Client: The target is a two-component response regulator from Gammaproteobacteria: MRSKLLIVEGNQDIAGILADYFEVQGAEVDFATNGELGFKLALESNFDAIILDLMLPKMDGLSVAKELRKQGCTTPILMLTALDDKQDLLNGFESGADDYLAKPFDLDVLNARISALIKRQQGRRSLRHIKIRQPRVKHG

The starting nanobody, numbered sequentially, is: QVQLQESGGGLVQAGGSLRLSCAASGNTVSDYPTGWYRQAPGKEREFVAAIWVLGTILYADSVKGRFTISRDNAKNTVYLQMNSLKPEDTAVYYCASIYGKYWGQGTQVTVSS

Predicted complex (target, then binder):
């Protein structure tokens, strides 16, 4: 199944590496260079997951995640953080991120994490969209 | 309807241990981050520990090495194992889920000197 990913990363070289990697894996990738654009794209399109850098121009990643959840967005968010940013993780628990991955990271580890979040969300969305029917019992 | 219920609090002597439970109903506990907060009388509520969807764990510095958060998906419950308790750990402990949208009623932990 072809996943649609949003990558929100201010460093275009890193964003390009991520986009190329996931496109080779068969994903459809859109990307945003700053938090304001990432926020707009996440609301305007249906993505299966968002890879969201913490340190972004204009609107930081914690603010993006928080505002998305305020708007009712349930798309899985994996936050990328610097290795020693535990204060940001403490501040980020209620931000709306579903998990974190510290830099530096292996691309295969990133893929495994994002794939796990997508799979869990697909299970949740399937349950939420299932109409529960109780057919009438026929006596016969 | 999502509900969180804490249990396991009580009175314990300094140096003792307690295990808190946060039992969830109306949601699957592993689908969202779960966090523990505490509030002592006259103080602001403070972060204690959290476990994220894929198992990332973070502790406040004041409890690191003494407290352990864990998750039991079969019981739909998150635990906080509190060892080497100190009087300053005395507080009402709350669990929270779904980005802070849902909170439990709290469980009192009192650590006597």

Consultant: All structures and effects discussed here are model predictions, untested by experiment.

Client: What does Y99R do in the binder's CDR3?

Consultant: Predicted affinity decreases sharply. Y99 lies against the target's R69, G96 and D98, hydrogen bonding to R69 and D98. The mutant has no reliable pose, but arginine may be repelled by R69.

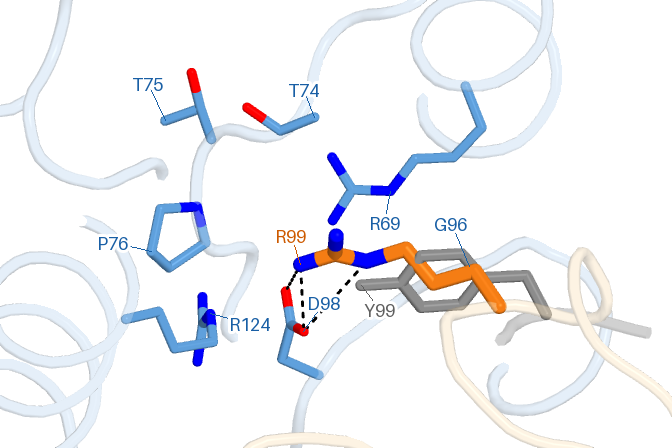
Y99R near target R69 and D98, with the old side chain gray, the new orange and target residues blue. Only one of the repeated predictions is pictured each time, with dashes for its possible hydrogen bonds; some don't hold up in repeat predictions, and the text doesn't count them.

Client: And T56I, in CDR2?

Consultant: There is a large decrease in predicted affinity. The threonine hydroxyl bonds to target D99 and R113, which isoleucine's side chain cannot do. That is a plausible cause, though the mutant's placement is uncertain.

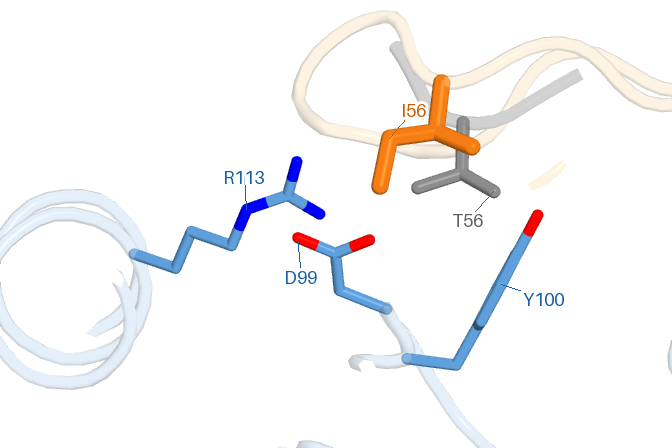
T56I with target D99, Y100 and R113.

Client: What about Y99G?

Consultant: Predicted affinity decreases. Glycine gives up the ring and hydroxyl that meet target R69 and D98, and no dependable pose emerges.

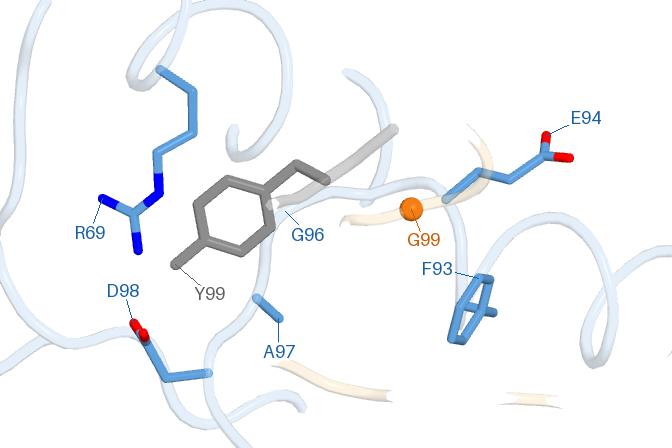
Y99G with target R69, G96 and D98.

Client: Suppose we combine S30G and Y32D in CDR1 with A50S in CDR2.

Consultant: Together they decrease predicted affinity. In the parent sequence, S30 hydrogen bonds to target R120, Y32 rests against R124 and A50 against F93. Losing a hydroxyl or nonpolar contact could matter, but the docking is too uncertain to say.

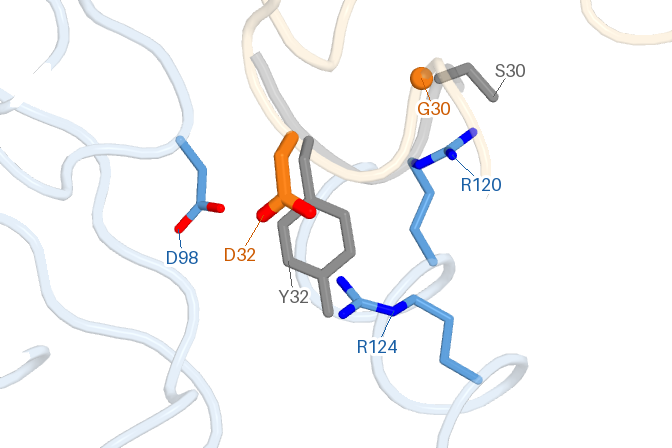
S30G and Y32D with target R120 and R124.

Client: How about W52R and L58I in CDR2, plus A96R in CDR3?

Consultant: Predicted affinity decreases steeply, leaving no trustworthy pose. W52 covers target F93 and D98 through Y100, L58 meets K86, L89 and L90, and A96 grazes F93. Two arginines probably suit the greasy surroundings of F93 poorly.

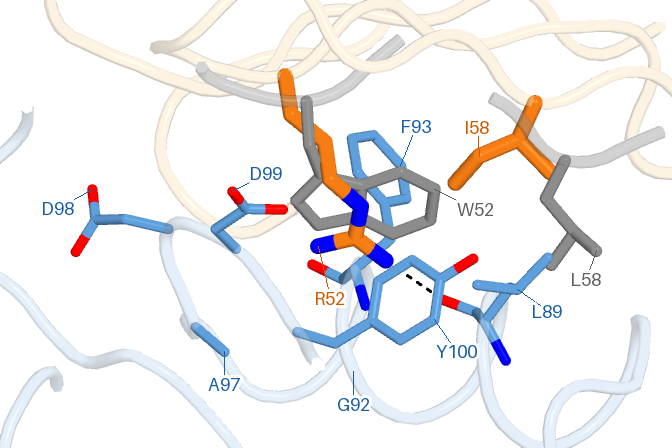
W52R and L58I with target L89, F93 and Y100.

Client: What if W52F and T56Q come with I98N in CDR3?

Consultant: Predicted affinity increases, and this mutant becomes the parent sequence. F52 keeps tryptophan's partners with a smaller ring. Q56 trades threonine's hydrogen bonds for one to the target's Y100 backbone and lies along Y100 and R113, perhaps helped by its length. Binder position 98 makes no lasting contact either way. The L54 backbone bond to target D99 and the D61 salt bridge to target K86 disappear. No single change can take the credit.

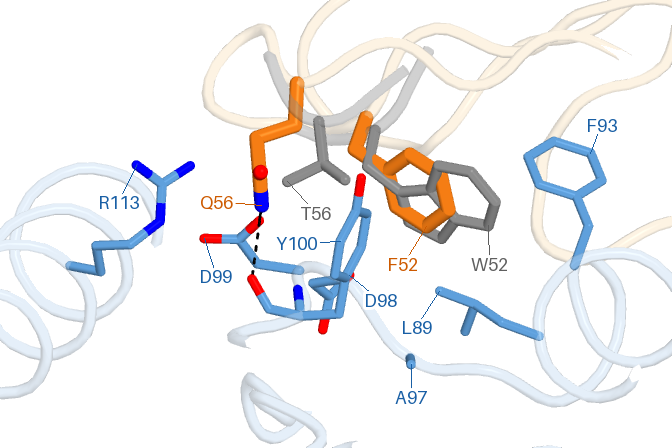
W52F and T56Q with target F93, Y100 and R113.

Client: What happens with A50P, V53S and L54I, all in CDR2?

Consultant: They decrease predicted affinity greatly. A50 touches target F93, V53 bonds backbone to backbone with D98 and contacts L117 and R120, and L54 nestles among D99, R113, A116 and L117. No pose is convincing; proline may distort the strand, while serine offers less hydrophobic surface.

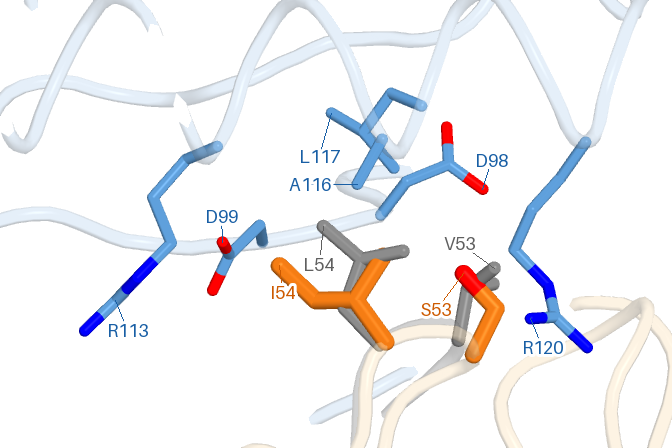
L54I and V53S with target D98, A116 and L117.

Client: And I57T, also in CDR2?

Consultant: Predicted affinity increases, so T57 joins the parent sequence. Both residues only brush target Y100, which leaves the gain unexplained.

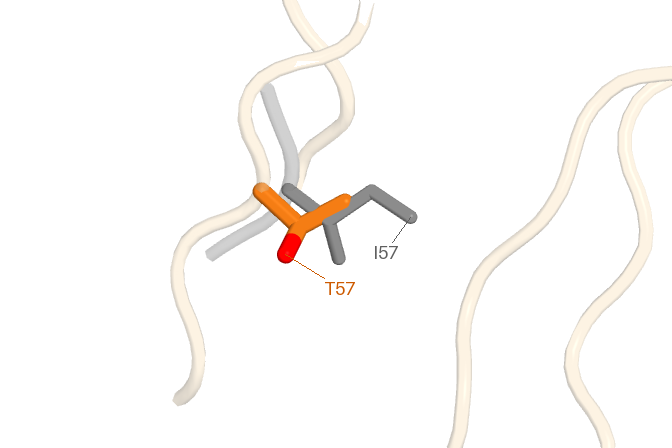
I57T, with no target residue near enough to draw.

Client: What of T28S in CDR1, with A50L and V53L?

Consultant: This mutant's predicted affinity decreases. Position 28 stays clear of the target, and L53 retains valine's contacts. L50 only skims target F93, while binder P33 loses F93 and S30 loses its side-chain bond to target R120. Leucine may be too bulky at 50, but that change is not isolated.

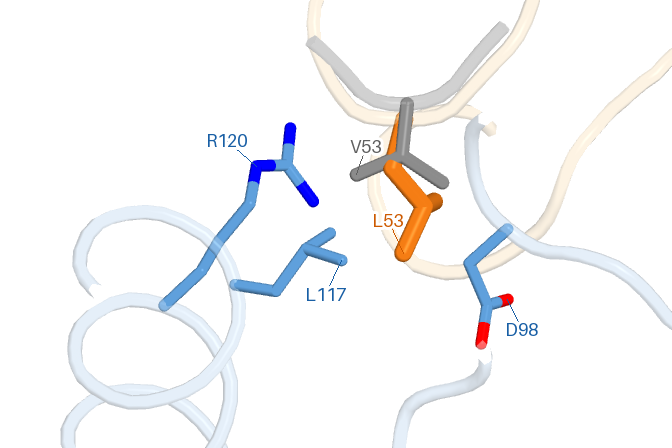
V53L with target D98, L117 and R120.

Client: How do T34Y in CDR1, L54Q and Q56H fare?

Consultant: Predicted affinity decreases markedly, and the placement becomes unreliable. T34 is at the edge of target F93. Glutamine would bring a polar group beside target A116 and L117, and histidine may not reproduce the bonds Q56 now makes to D99 and Y100.

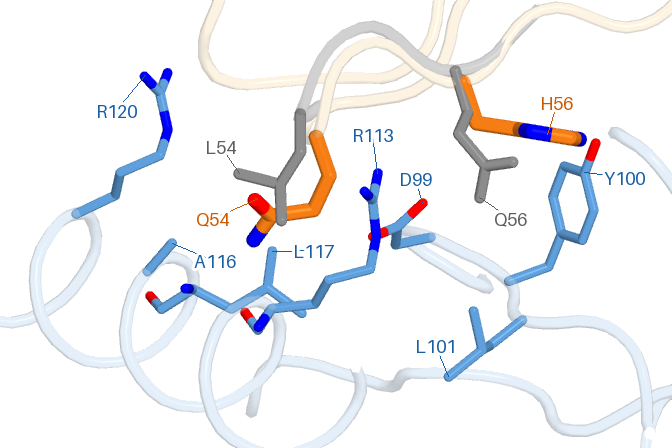
L54Q and Q56H, overlaid on the earlier pose, with target D99, Y100 and L117.

Client: And V53L alone?

Consultant: It decreases predicted affinity. Leucine keeps the backbone bond to target D98 and the L117 contact but loses R120, although binder T57 gains a backbone bond to Y100. Extra length apparently brings no advantage in this parent sequence.

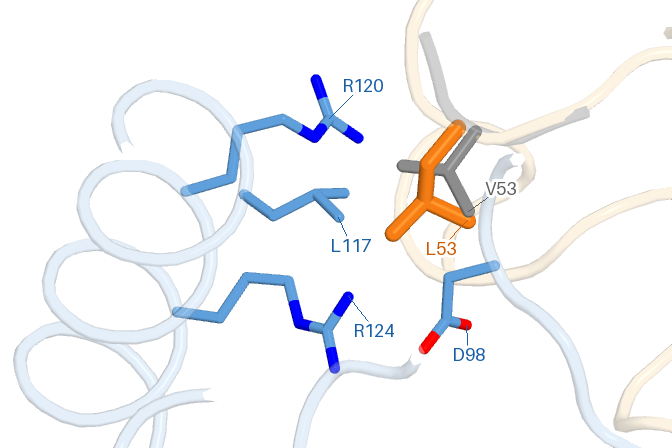
V53L with target D98, L117 and R120.

Client: What about Y32F, L54A and Y99A?

Consultant: A large decrease in predicted affinity follows, without a credible pose. Y32 hardly reaches target R124, so the likelier costs are the two alanines, which remove side chains lying against target A116 and L117, and against R69 and D98.

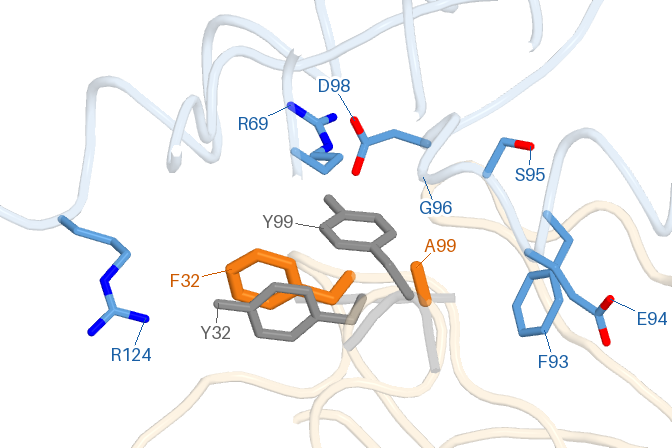
Y99A and Y32F with target R69, D98 and R124.

Client: And Y32F with F52W and Y99E?

Consultant: Predicted affinity decreases substantially. F32 still grazes target R124, W52 adds A97 and binder P33 gains D98. E99, however, holds none of tyrosine's contacts, possibly because a negative charge is unwelcome near target E94 and D98.

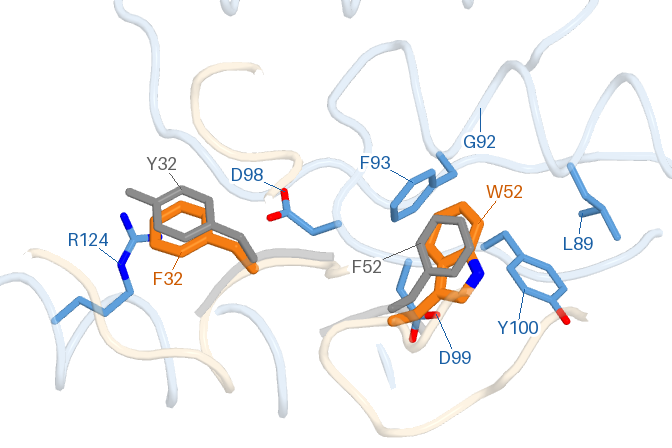
F52W and Y32F with target F93, Y100 and R124.

Client: What does Y99D do by itself?

Consultant: It decreases predicted affinity sharply. Aspartate loses target R69, G96 and D98 and only just reaches E94. Binder P33 gains the D98 contact while F52 loses it. This supports the inference that acids suit this spot poorly.

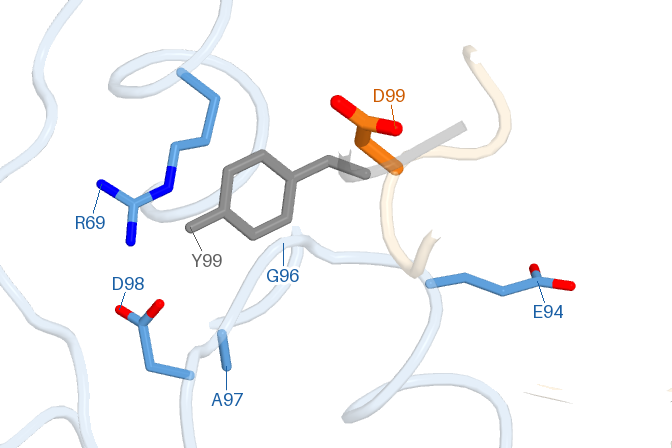
Y99D with target R69, E94 and D98.

Client: How about Y32F, V53L and Y99S?

Consultant: Predicted affinity increases, making this the parent sequence. F32 has no stable contact, L53 holds all of valine's, including target R120, and S99 gives up tyrosine's partners to sit lightly by F93 and E94. Binder P33 gains target D98 and L58 gains K86, but S30 loses its side-chain bond to R120, Y37 loses F93, and binder R71 approaches the like-charged R120. The contacts do not readily explain the gain. Since V53L alone lowers predicted affinity, context seems to matter.

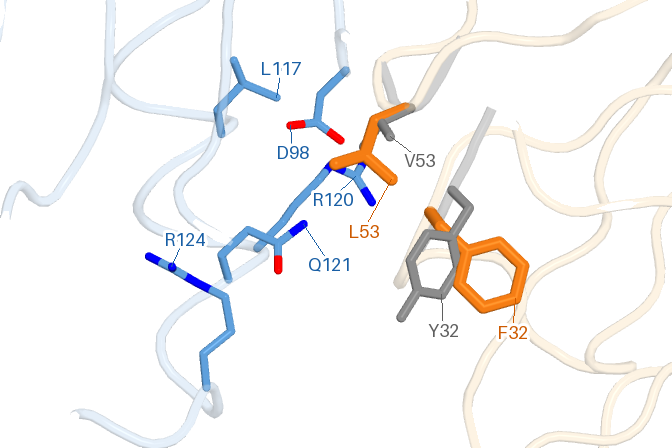
V53L and Y32F with target L117, R120 and R124.

Client: What comes of G35R in CDR1, with L58S and Y59W in CDR2?

Consultant: Predicted affinity decreases heavily, and no pose is dependable. G35 and Y59 lie at the margins of target F93 and K86, where larger residues may crowd. Serine would also strip away the hydrophobic cover L58 gives target L89 and L90.

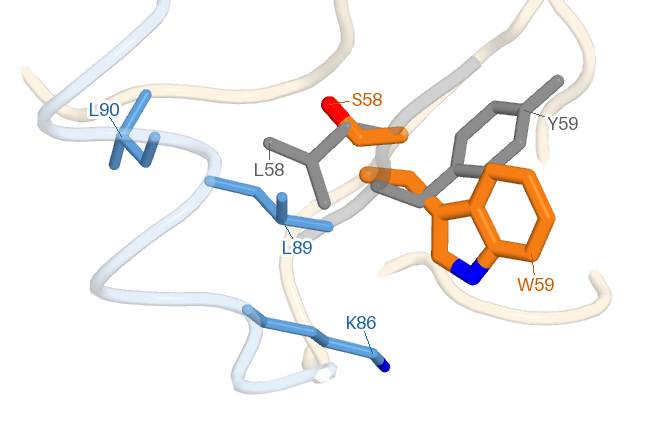
L58S and Y59W, overlaid on the earlier pose, with target K86, L89 and L90.

Client: And T34I, L54I and L58V?

Consultant: Conservative as they look, they greatly decrease predicted affinity. I34 still just brushes target F93, but I54 loses R113 and R120, V58 keeps only L89, and Q56 loses side-chain bonds to D99 and Y100. Residues that branch close to the backbone seem to lack leucine's reach.

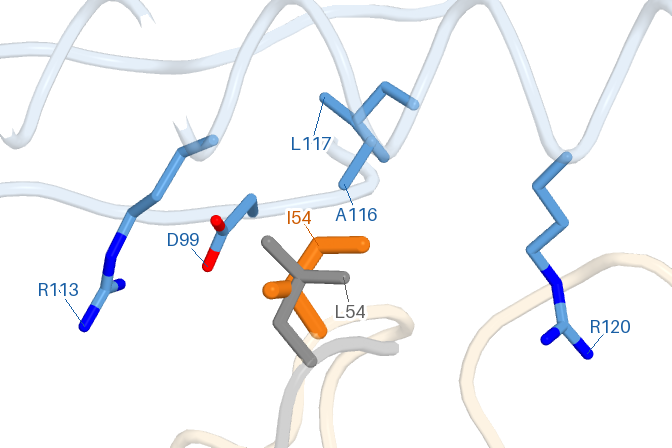
L54I with target R113, L117 and R120.

Client: What about L53V, Q56F and Y59F?

Consultant: The decrease in predicted affinity is large. F56 touches target Y100 but forfeits glutamine's hydrogen bonds, V53 loses R120, and F59 leaves K86. Binder F47 and L58 both lose target L90, and L58 also loses K86. New backbone bonds from V53 and L54 to target D99, and contacts from Y37 and F47 to F93, apparently do not compensate.

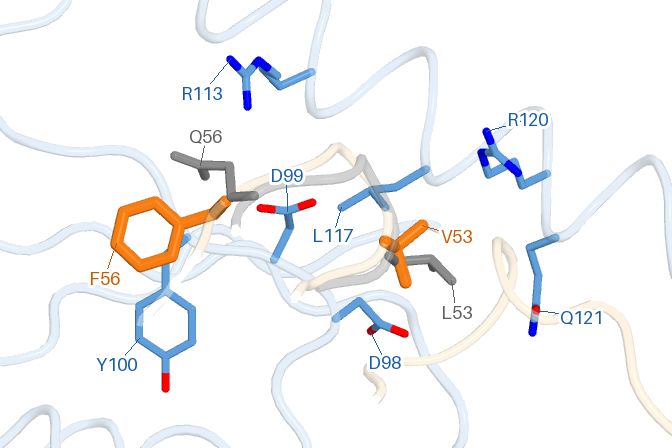
L53V and Q56F with target D99, Y100 and R120.

Client: Which design is best overall?

Consultant: The one carrying Y32F, W52F, V53L, T56Q, I57T, I98N and Y99S. Its modelled interface is confident, and its predicted affinity is far above the start: QVQLQESGGGLVQAGGSLRLSCAASGNTVSDFPTGWYRQAPGKEREFVAAIFLLGQTLYADSVKGRFTISRDNAKNTVYLQMNSLKPEDTAVYYCASNSGKYWGQGTQVTVSS

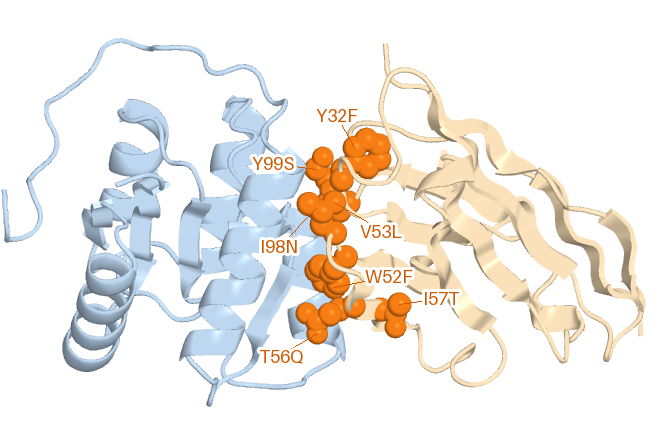
The final complex, with the target pale blue, the binder pale orange and changed side chains as orange spheres.

Client: So what does this target want from a binder?

Consultant: The predictions favor an interface led by CDR2: an aromatic at 52 over target F93 and Y100, a hydrophobic residue at 53 with its backbone bonded to D98, leucine at 54 against A116 and L117, a hydrogen-bonding side chain such as glutamine at 56 for D99 and Y100, and leucine at 58 over L89 and L90.

Around these, binder P33 and a small A50 meet target F93, while framework Y37, F47 and D61 engage E94, L90 and K86. In the final model, binder N98 also bonds to the target backbone at F93 and A97.

The predictions disfavor charge at binder position 99, where tyrosine or, in combination, serine does better, and nonpolar residues at 56. Shortening or replacing the leucines at 54 and 58 also looks costly, although that evidence comes only from combined changes.